# Side-chain substitutions in a minibinder against 2-phospho-L-lactate guanylyltransferase

The target is 2-phospho-L-lactate guanylyltransferase from Alphaproteobacteria.

Target sequence: MNWTALVPLKQGAERKTRLAGVLLREQRIAMTETMAALLLSCLREVDAIGRIVLLAPAPMAGVTWRADGGRGVNGELAAYRAEHPRDALLVIHPDLPDVTPSDIAALLAATSDGRIAIAPDRHGTGTNALALPAGAAIGFAFGPDSCARHRSAAGNRAAIVERHGLAFDIDEPEDLALMAARAGS

Starting binder sequence: RRRRRRLEALRRIFRVAIFIIEQLFDAMSRRRRRGGGGHPSEEEQVQIDLFIFLIQMLIRLIDRIFQ

The predicted pose of the binder on its target:
């Protein structure tokens, strides 16, 4: 098994719109890069993953980089997939502070019968990770209602994977408060 | 060089954490000069939450690096 993990990373204000009103740009970048570093460390512990590619405007040390050309996340993913149509491809967003290698392994395992694995966000509306087994194709539809759109694109091949570490993402100030409250436990 | 990549990631995280500490220190100083000593403002609370979050993530990253 030789998965490629493709990690789309936005290094700017657009990604954290609710947080943009309360955090400085440098703070948002720090938060994002810290979570990306954690995710990269988790991905390296998953034996099935043989390649990790950061899709971002700028590189990070120690990881293969693909420049984000400004086509939007779905356009950049489509461009990558067109160049690598047969790869087993994991698309995973980095804003998952509770992610574990076991969560990622479970997502990949859900594709073992050729299904496309979808990890929804905690509301069941967005998509935090998407695993395409070798040769599988769908139209990427990250954004509003992306869980439903990806499920529709996969049809009867869809597998929904619900794990806390894949579902809990940092999007608003309340999420930071929740994380801070856990430090007291 | 696996160790060097991990050290570079930690270095970047420390730089940002130090920046946040400086901001929190400045905010506390401003509040003291105004004679305020009560609860942090909503904006200051978000800064505290972010600092704690970054420390949590740093600890998790260190744990994964050094097992």
């Amino acid at each position: 098994m030789n998965w490629t993990a493709l990690v789309p990373l936005k290094q700017g204000a657009e990604r954290k719109t609710r947080l943009a009103g309360v955090l400085l740009r440098e703070q948002r970048i720090a938060m994002t890069e810290t979570m990306a570093a954690l995710l990269l460390s988790c991905l390296r512990e998953v034996d099935a993953i043989g390649r990790i590619v950061l899709l971002a405007p700028a590189p990070m040390a120690g990881v293969t980089w693909r420049a984000d050309g400004g086509r939007g996340v779905n356009g950049e993913l489509a461009a990558y997939r067109a160049e690598h149509p047969r790869d087993a491809l994991l698309v995973i967003h980095p804003d998952l502070p509770d992610v574990t290698p076991s969560d990622i392994a479970a997502l990949l395992a859900a594709t073992s019968d050729g299904r496309i694995a979808i990890a929804p966000d905690r509301h069941g509306t967005g998509t935090n990770a998407l695993a395409l087994p070798a040769g599988a194709a769908i139209g990427f539809a990250f954004g509003p209602d992306s869980c439903a759109r990806h499920r529709s694109a996969a049809g009867n091949r869809a597998a929904i994977v619900e794990r806390h570490g894949l579902a809990f993402d940092i999007d608003e100030p309340e999420d930071l408060a929740l994380m801070a409250a856990r430090a007291g436990s | 060089r696996r160790r060097r990549r991990r050290l570079e990631a930690l270095r970047r995280i420390f730089r940002v954490a130090i920046f946040i500490i400086e901001q929190l220190f400045d905010a506390m100083s401003r509040r003291r000069r105004r004679g305020g000593g009560g609860h942090p403002s909503e904006e200051e609370q978000v800064q505290i939450d972010l600092f704690i979050f970054l420390i949590q993530m740093l600890i998790r990253l260190i744990d994964r690096i050094f097992q």

All structures here are modeled, so every effect on binding is a prediction rather than a measurement.

## Contacts along the two binder helices

The first variant puts tyrosine in place of Phe19, in helix 1 of the binder, and predicted binding is essentially unchanged. Phenylalanine rests against target Leu24 and Glu26, whereas tyrosine keeps only the Glu26 contact. The added hydroxyl finds no hydrogen-bond partner on the target, and Phe19 is retained.

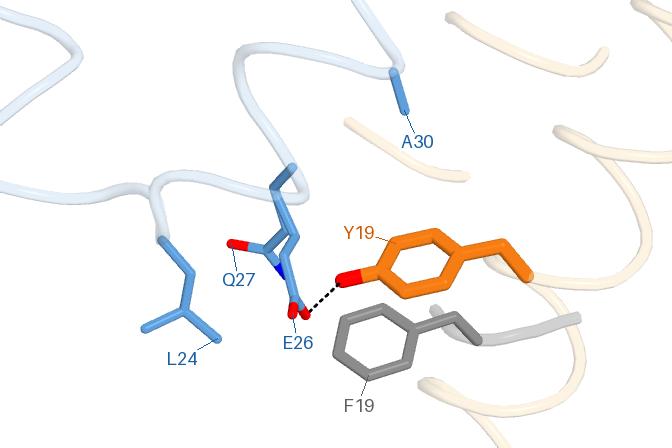
Tyrosine in place of binder Phe19, with the old side chain in gray, the new one in orange, and target Leu24, Glu26, Gln27 and Ala30 in blue. Each close-up shows one of several predicted models, with close polar atoms joined by dashes; a bond that most other predictions lack is treated as absent in the text.

With phenylalanine in place of Met57, in binder helix 2, predicted binding is weaker. Methionine touches target Thr34 and Pro97, and the ring reaches Met35 and Leu38 as well. However, binder Phe53 loses contact with target Pro97, and binder Gln56 no longer lies against target Met179. The rigid ring may gain its contacts by crowding its neighbors. Met57 stays.

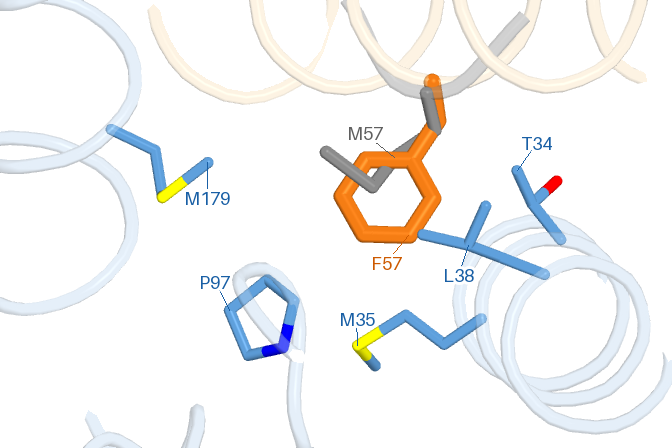
Phenylalanine in place of binder Met57, with target Thr34, Met35, Leu38, Pro97 and Met179.

The next variant combines lysine in place of Arg12 in binder helix 1 with asparagine in place of Gln47, tyrosine in place of Ile52 and glutamine in place of Arg60 in helix 2. Predicted binding is greatly reduced. In the starting binder, Arg12 forms a salt bridge with target Glu33, Gln47 hydrogen-bonds to target Gln27, and Ile52 touches target Ala180. Binder Arg60 pairs with target Asp98 and hydrogen-bonds to the backbone of target Pro97. The variant cannot be placed reliably on the target, so disruption of these polar links is only a possible cause, and no single substitution can be blamed. None is kept.

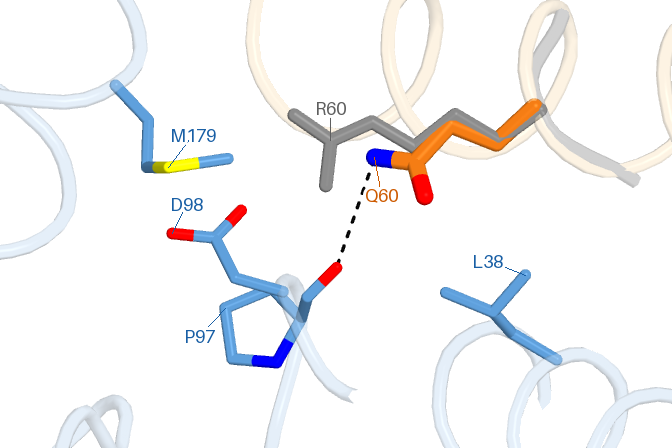
Glutamine in place of binder Arg60, with target Leu38, Pro97, Asp98 and Met179.

Tyrosine in place of Leu50, in binder helix 2, improves predicted binding. The ring preserves leucine's contacts with target Leu23, Gln27 and Met31, and the tyrosine adds a hydrogen bond to the Gln27 backbone. Nearby, binder Gln47 gains a hydrogen bond to the backbone of target Val22, although binder Met57 loses touch with target Thr34. The site appears to suit a large nonpolar side chain with a polar tip. This variant becomes the best design so far.

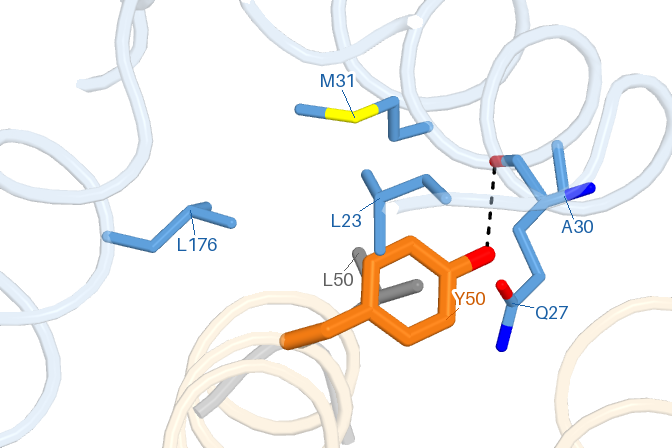
Tyrosine in place of binder Leu50, with target Leu23, Gln27, Ala30, Met31 and Leu176.

## The charged surface around target Asp98, Arg44 and Glu45

Lysine in place of Arg60, in binder helix 2, leaves predicted binding about the same. Like arginine, it touches target Leu38, hydrogen-bonds to the Pro97 backbone and forms a salt bridge with Asp98. It also avoids arginine's close approach to the positive charge of target Arg182, while packing elsewhere shows both gains and losses. Either basic side chain seems to serve here, and Arg60 is retained.

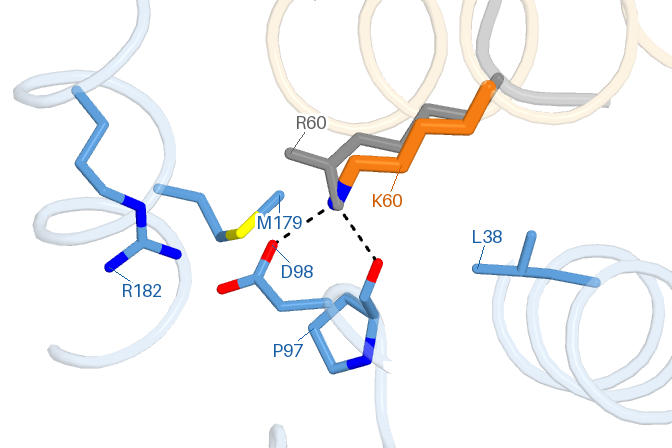
Lysine in place of binder Arg60, with target Leu38, Pro97, Asp98, Met179 and Arg182.

Glutamine in place of Arg5, leucine in place of Glu8 and methionine in place of Arg12, all in binder helix 1, come together with lysine in place of Arg64 in helix 2. Predicted binding is stronger. Where Arg5 sits near the like charge of target Arg44, glutamine hydrogen-bonds to that residue and to the backbone of target Gly62. Leucine touches target Ala61 just as glutamate does. Binder Arg12, which in the best design so far only grazes target Ala37 and Met60, gives way to a methionine lying against target Glu33 and Ala37.

Binder Lys64 keeps the salt bridge to target Glu45 and the contact with Ser41, but gives up Leu38, Cys42 and Pro101. Binder Met57 and Leu61 now reach target Leu38. Relief of charge repulsion and closer packing by helix 1 are plausible contributors, though neither is tested alone. All four substitutions are carried forward.

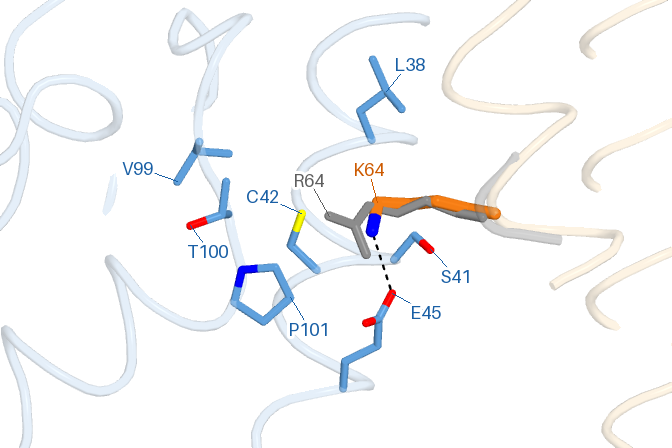
Lysine in place of binder Arg64, with target residues including Leu38, Ser41, Cys42, Glu45 and Pro101.

## Target Val22, Gln27 and the adjoining hydrophobic patch

With arginine in place of Val46 and leucine in place of Gln47, near the start of binder helix 2, predicted binding is far weaker. In the best design so far, Val46 touches target Val22, and Gln47 hydrogen-bonds to target Gln27 and the Val22 backbone. A leucine side chain cannot make those bonds, which may matter, but the modeled complex is too uncertain to show new contacts or to separate the two substitutions. Both are discarded.

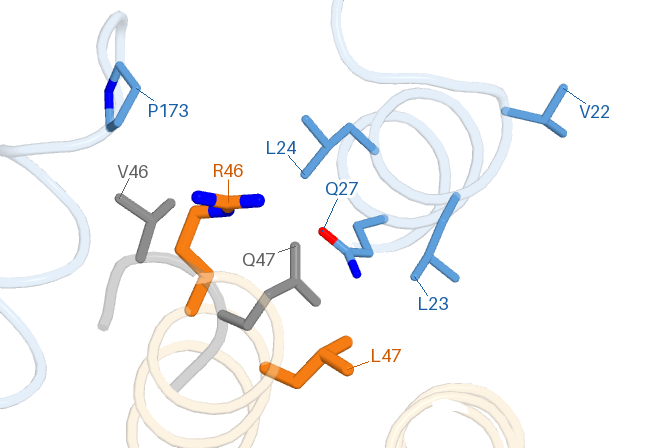
Arginine in place of binder Val46 and leucine in place of Gln47, with target Val22, Leu23, Leu24, Gln27 and Pro173.

Another variant of binder helix 2 has glutamate in place of Val46, leucine in place of both Gln47 and Met57, and methionine in place of Leu61. Predicted binding is again greatly reduced. Besides the contacts near target Val22, the substitutions involve those of binder Met57 with target Leu38 and Pro97, and of binder Leu61 with target Ala37 and Leu38. No dependable arrangement of the complex emerges. This variant and the previous one both remove Gln47 and put a charge at position 46, so either feature could be responsible. The best design so far stands.

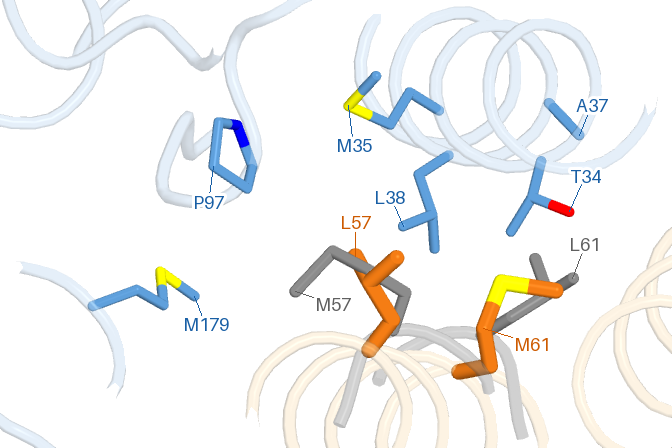
Leucine in place of binder Met57 and methionine in place of Leu61, with target Thr34, Met35, Ala37, Leu38, Pro97 and Met179.

Valine in place of Phe53 and leucine in place of Met57, a turn apart in binder helix 2, together improve predicted binding. Phenylalanine spans target Met31, Met35, Pro97, Ile170, Leu176 and Met179, whereas the smaller valine touches Leu176, Met179 and Ala180. Leucine keeps methionine's contacts with target Leu38 and Pro97 and extends to Met35 and Met179, although binder Leu54 loses target Thr34. Leucine may occupy some of the room vacated by the ring, suggesting that the fit of the pair matters more than its bulk. Both substitutions are adopted.

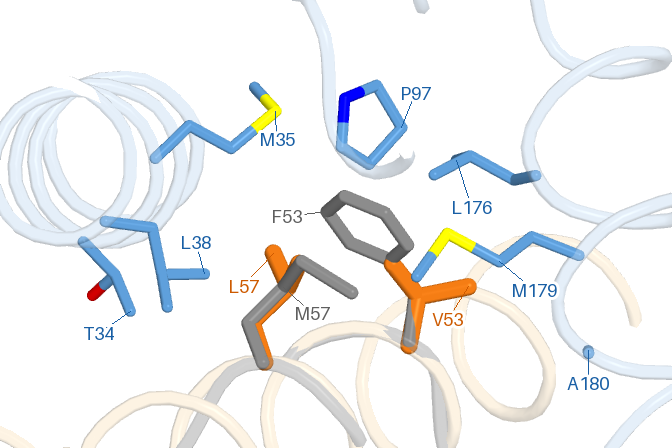
Valine in place of binder Phe53 and leucine in place of Met57, with target residues including Met35, Leu38, Pro97, Leu176, Met179 and Ala180.

When binder helix 2 carries glutamine in place of Val46 and alanine in place of Tyr50, predicted binding is much weaker. Glutamine still touches target Val22 and adds Pro173. Alanine reaches only target Leu23, giving up tyrosine's packing against Gln27 and Met31 and its backbone hydrogen bond. Binder Gln23 also loses its hydrogen bond to target Gln27. These losses point to removal of the tyrosine as the likelier cause, and new packing by binder Val53 and Leu57 does not compensate. Neither substitution is kept.

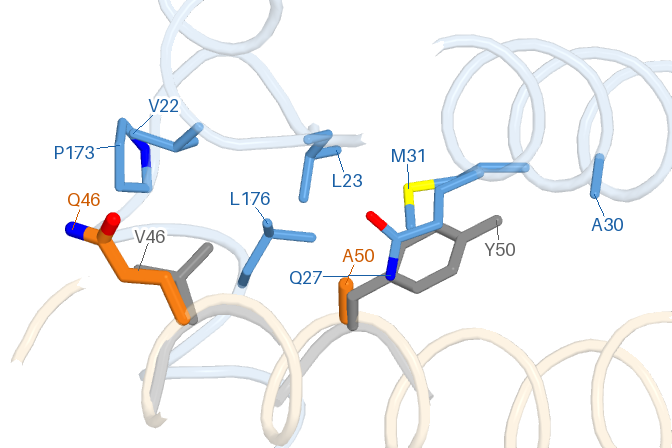
Alanine in place of binder Tyr50 and glutamine in place of Val46, with target residues including Val22, Leu23, Gln27, Met31 and Pro173.

## Positions surrounding the hydrophobic patch

Arginine in place of Leu8 and alanine in place of Val16 in binder helix 1, combined with lysine in place of Arg60 and valine in place of Lys64 in helix 2, reduce predicted binding. Position 8 loses its contact with target Ala61, and position 16 its marginal one with target Thr34. Binder Lys60 keeps the salt bridge to target Asp98 but not the hydrogen bond to Pro97. Binder Val64 touches target Ser41 and Cys42 but cannot pair with Glu45.

Elsewhere, binder Gln5 loses its hydrogen bonds, and binder Arg15 its salt bridge to target Glu33. Because lysine alone at position 60 is tolerated in an earlier design, the other substitutions or their combination probably account for the result. The variant is set aside.

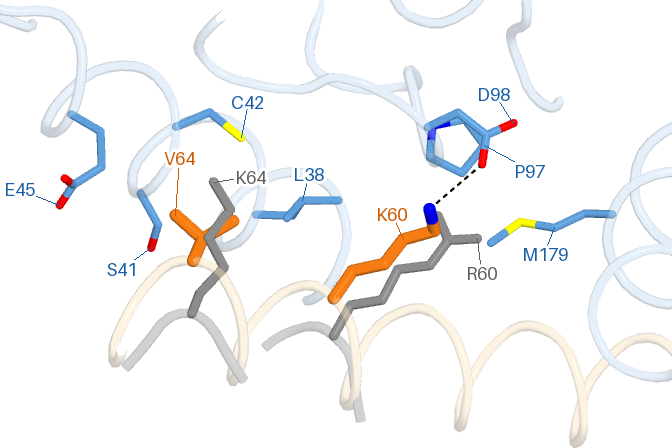
Lysine in place of binder Arg60 and valine in place of Lys64, with target residues including Ser41, Cys42, Glu45, Pro97 and Asp98.

With glutamine in place of Val46 and threonine in place of Ile52, both in binder helix 2, predicted binding is effectively unchanged. Position 46 still touches target Val22, and position 52 still touches target Ala180. Tolerance of glutamine here strengthens the inference that the earlier large loss comes from alanine at position 50. Val46 and Ile52 remain.

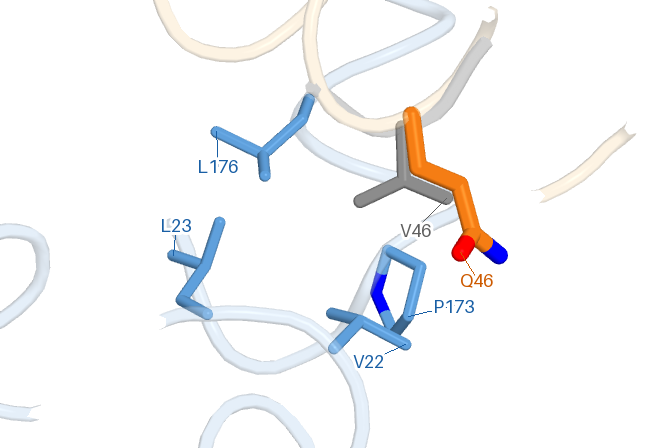
Glutamine in place of binder Val46, with target Val22, Leu23, Pro173 and Leu176.

Leucine in place of Phe19 in binder helix 1, paired with isoleucine in place of Leu54 in helix 2, gives weaker predicted binding. In the best design so far, the phenylalanine covers target Glu26, Gln27 and Ala30, but leucine reaches only Glu26. Isoleucine at position 54 keeps target Met31 and loses Ala30. Both positions thus withdraw from target Ala30, a plausible cost that cannot be divided between them. Neither substitution is carried forward.

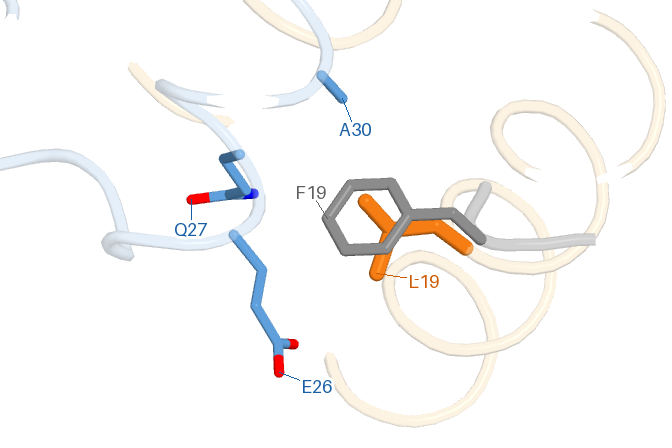
Leucine in place of binder Phe19, with target Glu26, Gln27 and Ala30.

Isoleucine in place of Ala9 in binder helix 1 and glutamine in place of Val46 in helix 2 leave predicted binding much as it is. Alanine has no persistent target contact, and isoleucine only brushes target Ser41. Glutamine keeps target Val22 and adds Pro173 without evident benefit. The best design so far is retained.

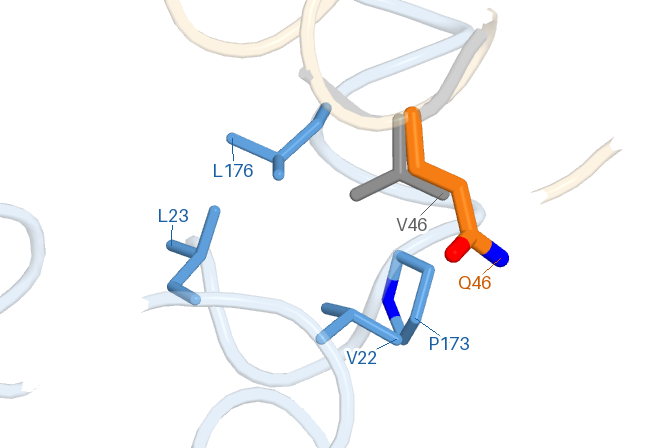
Glutamine in place of binder Val46, shown beside target Val22, Leu23, Pro173 and Leu176.

For alanine in place of Ile13, in binder helix 1, predicted binding is about the same. Neither side chain makes lasting contact with the target. Binder Arg15 loses its salt bridge to target Glu33 and binder Leu61 its contact with target Ala37, suggesting that these interactions are dispensable here. Ile13 stays.

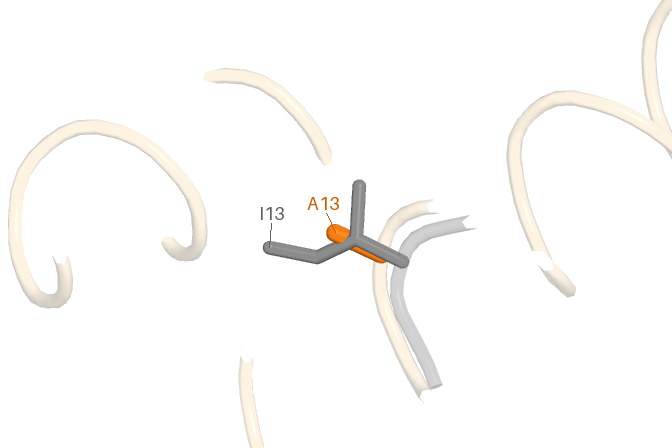
Alanine in place of binder Ile13, with no target residue near enough to be drawn.

## The whole interface

The best design overall is the variant that introduces Val53 and Leu57, and it also inherits Gln5, Leu8, Met12, Tyr50 and Lys64. Its predicted binding is far stronger than that of the starting binder, and its interface is modeled with confidence.

Final binder sequence: RRRRQRLLALRMIFRVAIFIIEQLFDAMSRRRRRGGGGHPSEEEQVQIDYFIVLIQLLIRLIDKIFQ

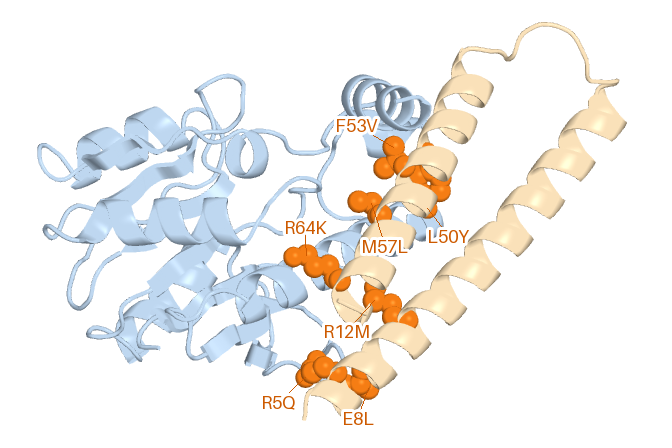
The final complex, with the target in pale blue, the binder in pale orange and the side chains that differ from the start as orange spheres.

The predictions favor a binder whose helix 2 supplies a nonpolar center flanked by polar contacts. Tyrosine at position 50, packing against target Leu23 and Met31 and hydrogen-bonding to the Gln27 backbone, has the most direct support. Valine at 53 and leucine at 57 work as a pair against target Met35, Leu38, Pro97 and Met179, while binder Phe19 and Leu54 cover target Ala30.

On the flanks, the models favor glutamine at binder position 47 for hydrogen bonding, arginine or lysine at 60 for target Asp98, and a positive charge at 64 for target Glu45. In helix 1, they favor a neutral polar residue at 5 beside target Arg44, together with nonpolar residues at 8 and 12. Most of these preferences rest on combined substitutions. Binder positions 9, 13 and 52 tolerate some change, and 46 accepts glutamine.

The predictions argue against shrinking Tyr50 to alanine, placing phenylalanine at 57 beside Phe53, or withdrawing from target Ala30. They also disfavor combinations that strip away the flanking polar contacts, particularly leucine at 47 alongside a charged residue at 46.